# Fitting an antibody to a DUF86 protein

How do you grip a surface that mixes carboxylates with oily side chains? Charged groups give up water reluctantly, while nonpolar ones prefer to be covered. Our target, a DUF86 domain-containing protein from Advenella, presents both to an antibody Fv.

Target sequence: MNPNRQPLQHYLAQILEAIKRLQTHTGNISEINFLSNIPAQDSSLHELANIAQSCRALCQFYELYAKANPQIPFQAMARFDQLPDGEKNPEILDLEAMDLWEIIKVDLPRFQQQVTQAQTVLKQKKS

Starting design: VH: EVQLVESGAEVKKPGSSVKVSCKASGYTFTNLKIHWVRQAPGQGLEWMGGINILFGRGYYAQKFQGRVTITADESTSTAYMELSSLRSEDTAVYYCARFPYYTKPGGGVWGQGTTVTVSS VL: QSALTQPASVSGSLGQSVTISCTGTSSNVGGFNAVSWYQQHPGKAPNLMIYENIRASGVSNRFSGSKSGNTASLTISGLQAEDEADYYCSSRANIVIWVFGGGTKLTVL

A model of the two together, with the target as the first chain:
Amino acid sequence: MNPNRQPLQHYLAQILEAIKRLQTHTGNISEINFLSNIPAQDSSLHELANIAQSCRALCQFYELYAKANPQIPFQAMARFDQLPDGEKNPEILDLEAMDLWEIIKVDLPRFQQQVTQAQTVLKQKKS
Amino acid sequence: EVQLVESGAEVKKPGSSVKVSCKASGYTFTNLKIHWVRQAPGQGLEWMGGINILFGRGYYAQKFQGRVTITADESTSTAYMELSSLRSEDTAVYYCARFPYYTKPGGGVWGQGTTVTVSS
Amino acid sequence: QSALTQPASVSGSLGQSVTISCTGTSSNVGGFNAVSWYQQHPGKAPNLMIYENIRASGVSNRFSGSKSGNTASLTISGLQAEDEADYYCSSRANIVIWVFGGGTKLTVL
Repeated sequence: MNPNRQPLQHYLAQILEAIKRLQTHTGNISEINFLSNIPAQDSSLHELANIAQSCRALCQFYELYAKANPQIPFQAMARFDQLPDGEKNPEILDLEAMDLWEIIKVDLPRFQQQVTQAQTVLKQKKS
Repeated sequence: EVQLVESGAEVKKPGSSVKVSCKASGYTFTNLKIHWVRQAPGQGLEWMGGINILFGRGYYAQKFQGRVTITADESTSTAYMELSSLRSEDTAVYYCARFPYYTKPGGGVWGQGTTVTVSS
Repeated sequence: QSALTQPASVSGSLGQSVTISCTGTSSNVGGFNAVSWYQQHPGKAPNLMIYENIRASGVSNRFSGSKSGNTASLTISGLQAEDEADYYCSSRANIVIWVFGGGTKLTVL
């Protein structure tokens, strides 16, 4: 048994909290401003890595749950755990600032909605 | 460094469907957003839609909504565009493309184009 | 229509300069979205020439791009015979939707 394993609800909550923090970093930033704003990009990458870590743990410890919900992109989000860290490896996912901006404005809000719905479903099953 | 190679020319009858493939070569396939642009004979470029390959989610121009489906298969580094209910005015060259990015303007790679001819 | 407007044709003599305009709206060209310029020779795929004001790799410094208000411009100086082609501007209309201009045929006299 892995001593760091957490309940499924813990990972869902961590994902949602990281998305919310990321949206705070970018809430009032225009596209052009973001594309030239290294601090905002770095803060967003940090939170994306946090989301990815929670998604990876979820996929590792709750594989059957992730496979039963293929419409929720846990595996795709977990791949951001492969972001560059200063020493480039050609096997590492490399995001441009515009890719990051699209993820923040399009993909994360959809993922947030899906994870929120997943939380609701789990609470209903427990009650 | 990224290259886009499309499937071969197609001749189709009205009312049928066509599915054009676009294979990316290069180690950064998951960083690609693939767009589909067509050009009828003697006409300009027309954006049809695109896909974020990582999430498998397509975006479509309103004109093509309901007739076009854009998908991707990460395991084969291949994107697909399927256009249904073909009409003669769908005769065109179909391009897949990667569009440029603000911070790395080395993008803007296009496939060679796939000629689709719709005739009875 | 929110389509990008280009002149249907422009012409210039060898060695001269020509400017091709691309007019949109405040939601595309006039916004914070970058404008791209493509060159297309007959029977060939389009080639990226300019992204905003930055030349694509291998593109001559005779090509330059600029933008003012809702209008982007491609300027080609020192016209050469091989510059004779169709030119298209492109911009995003929102984060995931793209538009092209109608195209401009450049004739080198």

Every structure here is modelled, and every binding outcome is predicted from it rather than measured. Numbering runs sequentially along each chain, not by an antibody scheme. Binder residues are marked VH or VL; the rest are the target's.

## Step 1: VH T28I + Y101K

Problem: VH T28 has no steady contact, while VH Y101, in CDR-H3, lies against target E96, M98 and D99, hydrogen-bonding to D99. What's the likely effect of T28I + Y101K?

Solution: Likely a gain in binding, and this becomes the working design. VH I28 meets P90, while VH K101 forms a salt bridge with D99 and bonds to D94's backbone. A cation plausibly suits this acidic patch, though neither change is tested alone.

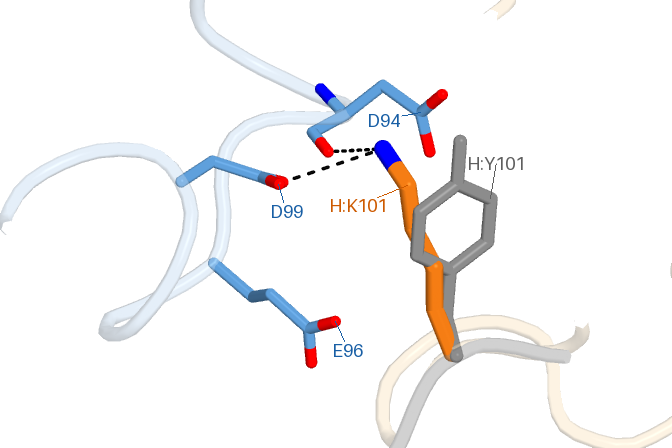
VH Y101K near target D94, E96 and D99, with the old side chain overlaid in gray, the new in orange and target residues in blue. Only one of the repeated predictions is pictured each time, with dashes for its possible hydrogen bonds; the description keeps to bonds found in a majority of the models.

## Step 2: VH F29S

Problem: VH F29, in CDR-H1, makes no lasting target contact. In which direction does F29S push binding?

Solution: Downward, by prediction, so we drop it. The serine only grazes E91 and D94. Perhaps the phenylalanine supports its own loop.

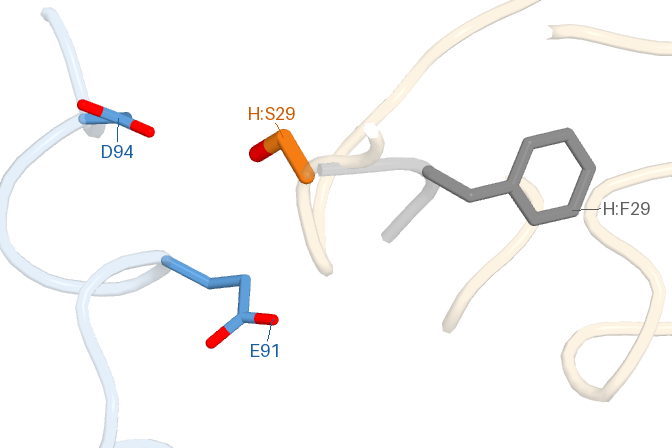
VH F29S beside target E91 and D94.

## Step 3: VH F29S + T103K

Problem: VH F29 has no steady partner, and VH T103 rests on target E96. True or false: F29S + T103K would cost some binding.

Solution: True, a loss is predicted, and neither is kept. VH S29 hydrogen-bonds to D94, and VH K103 bonds to E96 through its backbone. The added charge finds no salt bridge, so it may offer little compensation.

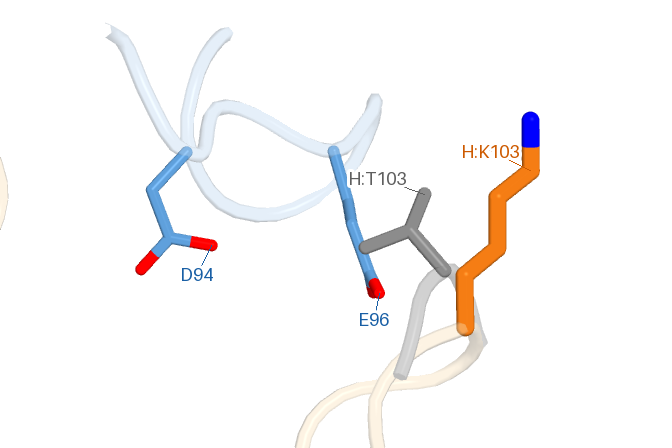
VH T103K beside target D94 and E96.

## Step 4: VH F55K + K101H

Problem: VH F55, in CDR-H2, covers target A76, M77, F80 and D107, while VH K101 pairs with D99. Is F55K + K101H expected to increase affinity?

Solution: No; a large decrease is expected, and we discard both. No reliable pose emerges. Putting charge on a largely oily patch could hurt, as could trading lysine for mostly neutral histidine.

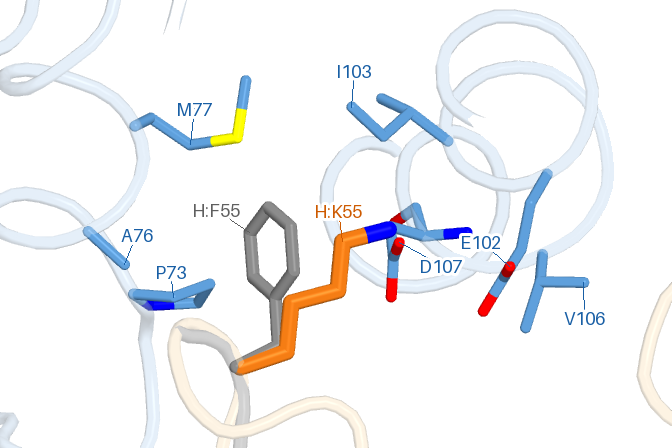
VH F55K laid onto the earlier pose, near target P73, A76, M77 and D107.

## Step 5: VH F29S + T30I + N52Y

Problem: VH F29 lacks a steady contact, VH T30 touches target R79, and VH N52 grazes E102 and D107. What's the effect of F29S + T30I + N52Y?

Solution: Positive, the model predicts, and all three join the working design. VH S29 hydrogen-bonds to D94, VH I30 stays against R79, and VH Y52 brushes F80, E102, I103 and D107. Since F29S alone loses ground, the gain probably depends on one or both companions.

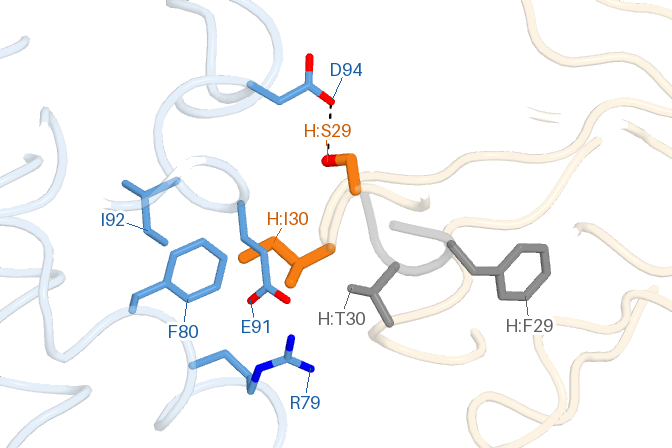
VH F29S + T30I near target R79, E91, I92 and D94.

## Step 6: VH I30R

Problem: VH I30 leans on target R79. What's the likely effect of I30R?

Solution: Likely a large loss in binding, so isoleucine stays. The arginine forms a salt bridge with E91 but sits close to R79, where repulsion may outweigh the new pairing.

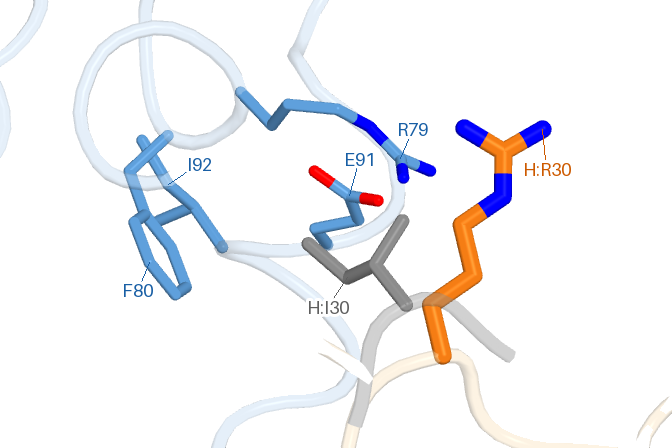
VH I30R near target R79 and E91.

## Step 7: VH I30H + K33H

Problem: VH I30 touches target R79, and VH K33 bridges D99 and E102. In which direction does I30H + K33H push binding?

Solution: Sharply downward, by prediction, and neither survives. The pose is too uncertain to read, but histidine would probably struggle to replace lysine's salt bridges.

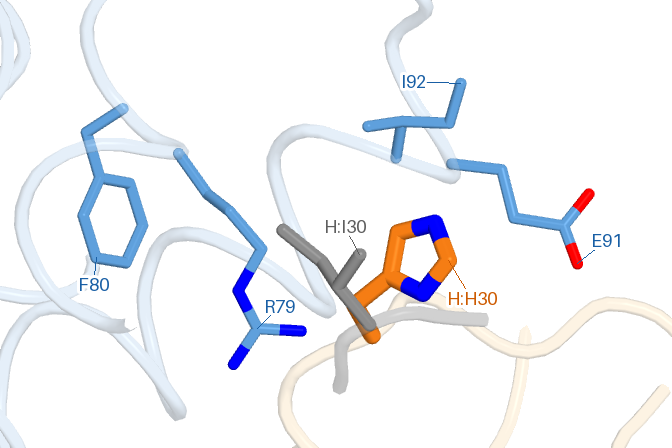
VH I30H near target R79, F80, E91 and I92.

## Step 8: VH F55Y + T103E

Problem: VH F55 covers the patch around target M77, and VH T103 hydrogen-bonds to D94 and E96. True or false: F55Y + T103E would cost some binding.

Solution: True, a large loss is predicted, so we keep neither. Without a trustworthy pose, we can only suspect a buried hydroxyl, repulsion among carboxylates, or both.

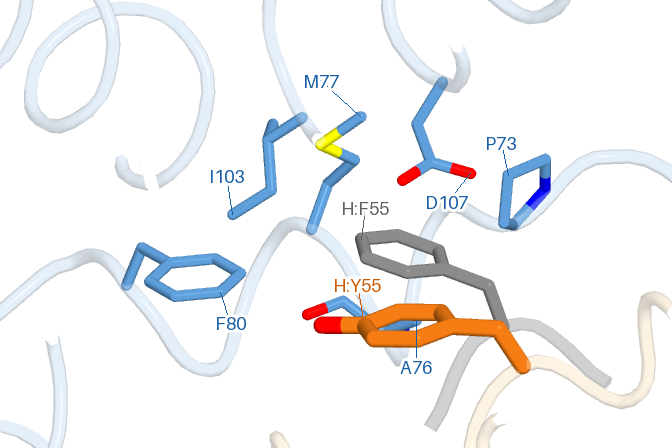
VH F55Y laid onto the earlier pose, near target P73, A76, M77 and F80.

## Step 9: VH Y59F

Problem: VH Y59, in CDR-H2, hydrogen-bonds to target E102. Is Y59F expected to increase affinity?

Solution: Yes, an increase is expected, and it enters the working design. The phenylalanine has no steady contact, but VH N31 gains a bond to L93's backbone and VH L54 reaches R79. The interface may resettle; local contacts don't explain the gain.

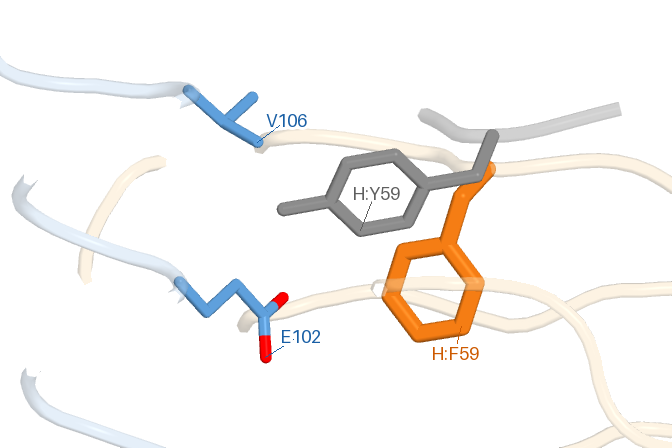
VH Y59F near target E102 and V106.

## Step 10: VH I28T + I30T + K101S

Problem: VH I28 now lacks a steady partner, VH I30 contacts target R79, I92 and L93, and VH K101 bridges D94 and D99. What's the effect of I28T + I30T + K101S?

Solution: Negative, and strongly so in the prediction; we drop all three. VH T28 stays unengaged, while VH T30 hydrogen-bonds to E91 and VH S101 to E96. These bonds probably cannot replace the lost salt bridges and the bonds to the I92 and L93 backbone.

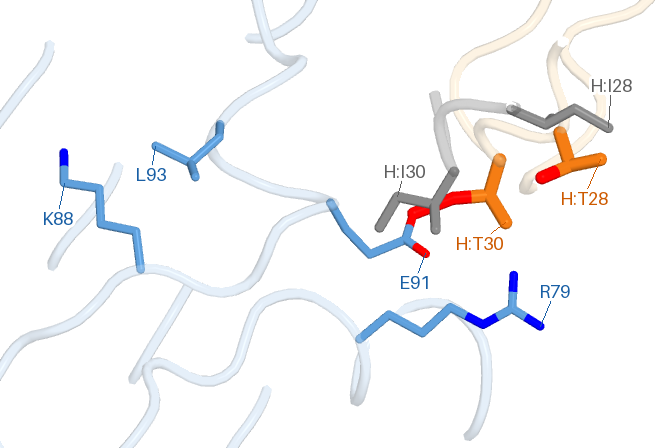
VH I28T + I30T near target R79, K88, E91 and L93.

## Step 11: VH Y52R

Problem: VH Y52 now rests against target I103. What's the likely effect of Y52R?

Solution: Likely a loss in binding, so tyrosine remains. The arginine pairs with D99 and E102, but VH K33 loses its bridge to D99. The two cations may compete for the same partners.

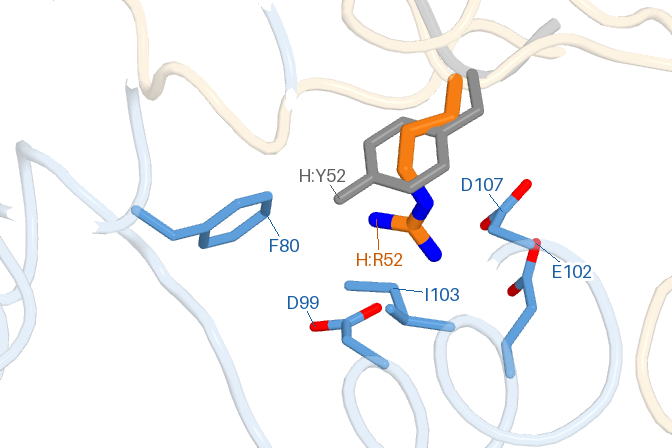
VH Y52R near target D99, E102 and I103.

## Step 12: VH Y52S + Y102S + K104D

Problem: VH Y52 touches target I103, the VH Y102 backbone bonds to E96, and VH K104 lies against D94. In which direction does Y52S + Y102S + K104D push binding?

Solution: Downward in the model, so the working design stands. VH S102 adds a bond to E96, but VH S52 loses contact and VH D104 only skims D94. Lost packing and an acid among acids are both plausible causes.

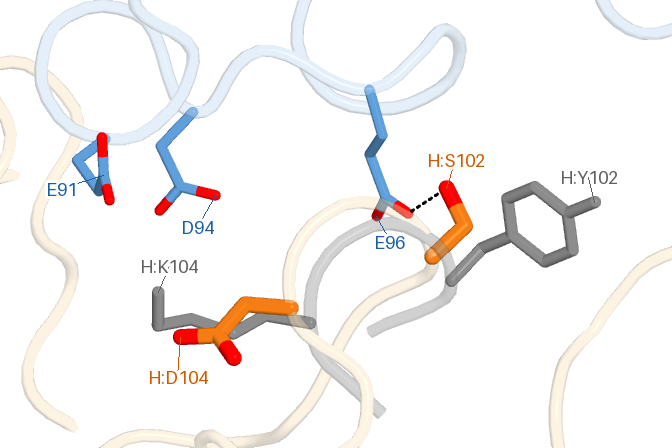
VH Y102S + K104D near target E91, D94 and E96.

## Step 13: VH Y27R + L54E + K101R

Problem: VH Y27 contacts target N89, E91 and I92; VH L54 covers A76, R79 and F80; VH K101 bridges D94 and D99. True or false: Y27R + L54E + K101R would cost some binding.

Solution: True; the predicted loss is large, and none is retained. VH E54 pairs with R79 and VH R101 with D94, E96 and D99, while VH R27 disengages. The extra salt bridges apparently cannot repay lost packing and backbone bonds.

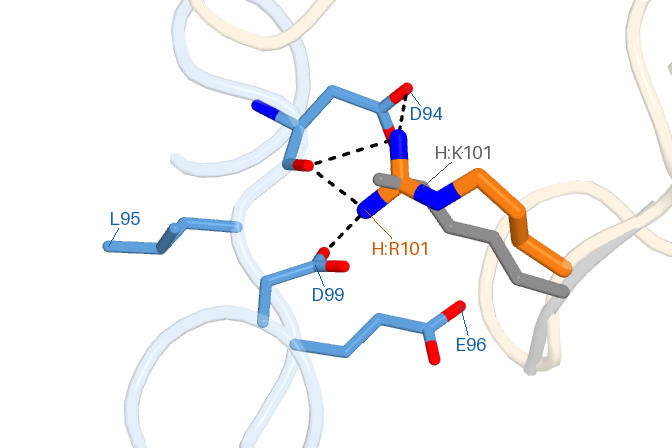
VH K101R near target D94, E96 and D99.

## Step 14: VH L54Y

Problem: VH L54 sits against target A76, R79 and F80. Is L54Y expected to increase affinity?

Solution: No; a large decrease is expected, so leucine stays. Tyrosine holds R79, adding a bond from its backbone, but leaves A76 and F80, and VH S29 releases I92 and L93. The ring may be too bulky here.

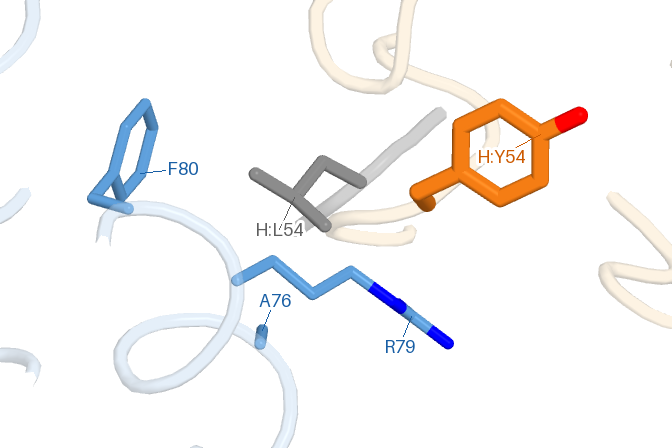
VH L54Y beside target A76, R79 and F80.

## Step 15: VH K104Y + VL F32Y

Problem: VH K104 touches target D94, and VL F32, in CDR-L1, touches L35. What's the effect of VH K104Y + VL F32Y?

Solution: Neutral, by prediction, and the working design is unchanged. VH Y104 also reaches E91 and VL Y32 adds S36, but VH T103 loses E96. Gains and losses may cancel.

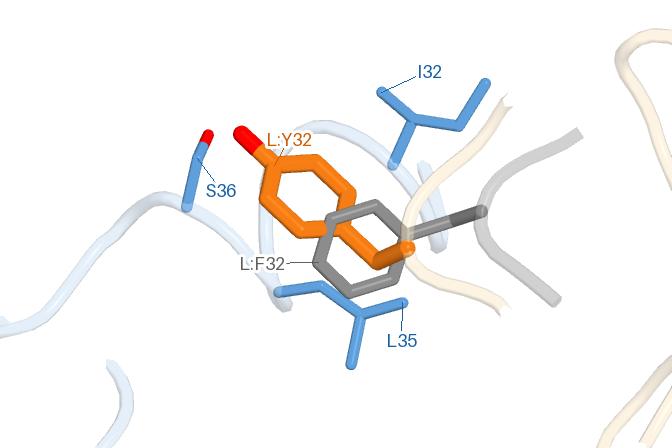
VL F32Y near target I32, L35 and S36.

## What this target wants

The best design is that of step 9, carrying VH T28I + F29S + T30I + N52Y + Y59F + Y101K. It is predicted to bind far better than the start.

Final design: VH: EVQLVESGAEVKKPGSSVKVSCKASGYISINLKIHWVRQAPGQGLEWMGGIYILFGRGFYAQKFQGRVTITADESTSTAYMELSSLRSEDTAVYYCARFPKYTKPGGGVWGQGTTVTVSS VL: QSALTQPASVSGSLGQSVTISCTGTSSNVGGFNAVSWYQQHPGKAPNLMIYENIRASGVSNRFSGSKSGNTASLTISGLQAEDEADYYCSSRANIVIWVFGGGTKLTVL

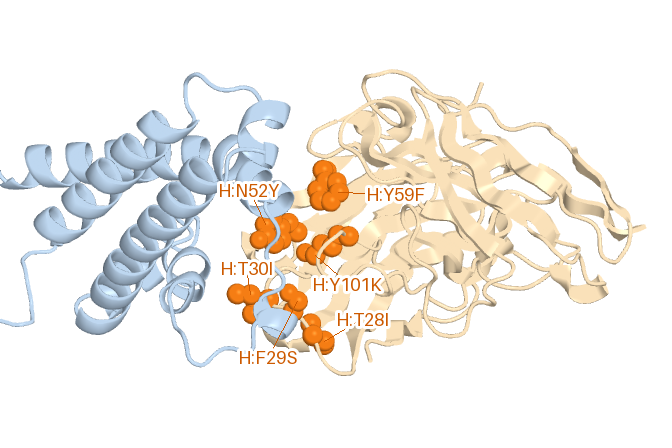
The final complex, with the target pale blue, the binder pale orange and changed side chains as orange spheres.

The predictions favor lysines at VH 33 and 101, facing target D94, D99 and E102, and nonpolar VH L54 and F55 over the patch around A76 and F80. They favor VH Y27, S29, I30 and N31 along the target stretch from N89 to L93, tyrosine at VH 52 against I103, and phenylalanine at VH 59. VH R57 adds salt bridges to E102 and D107, and VL I95 covers the helix around W101, though neither is varied.

The predictions discourage arginine at VH 30 or 52 and tyrosine at VH 54. Less certainly, since those changes come in groups, they discourage polarity at VH 55 and acids in CDR-H3. Even on this acidic surface, they favor preserving packing and backbone hydrogen bonds over adding another salt bridge.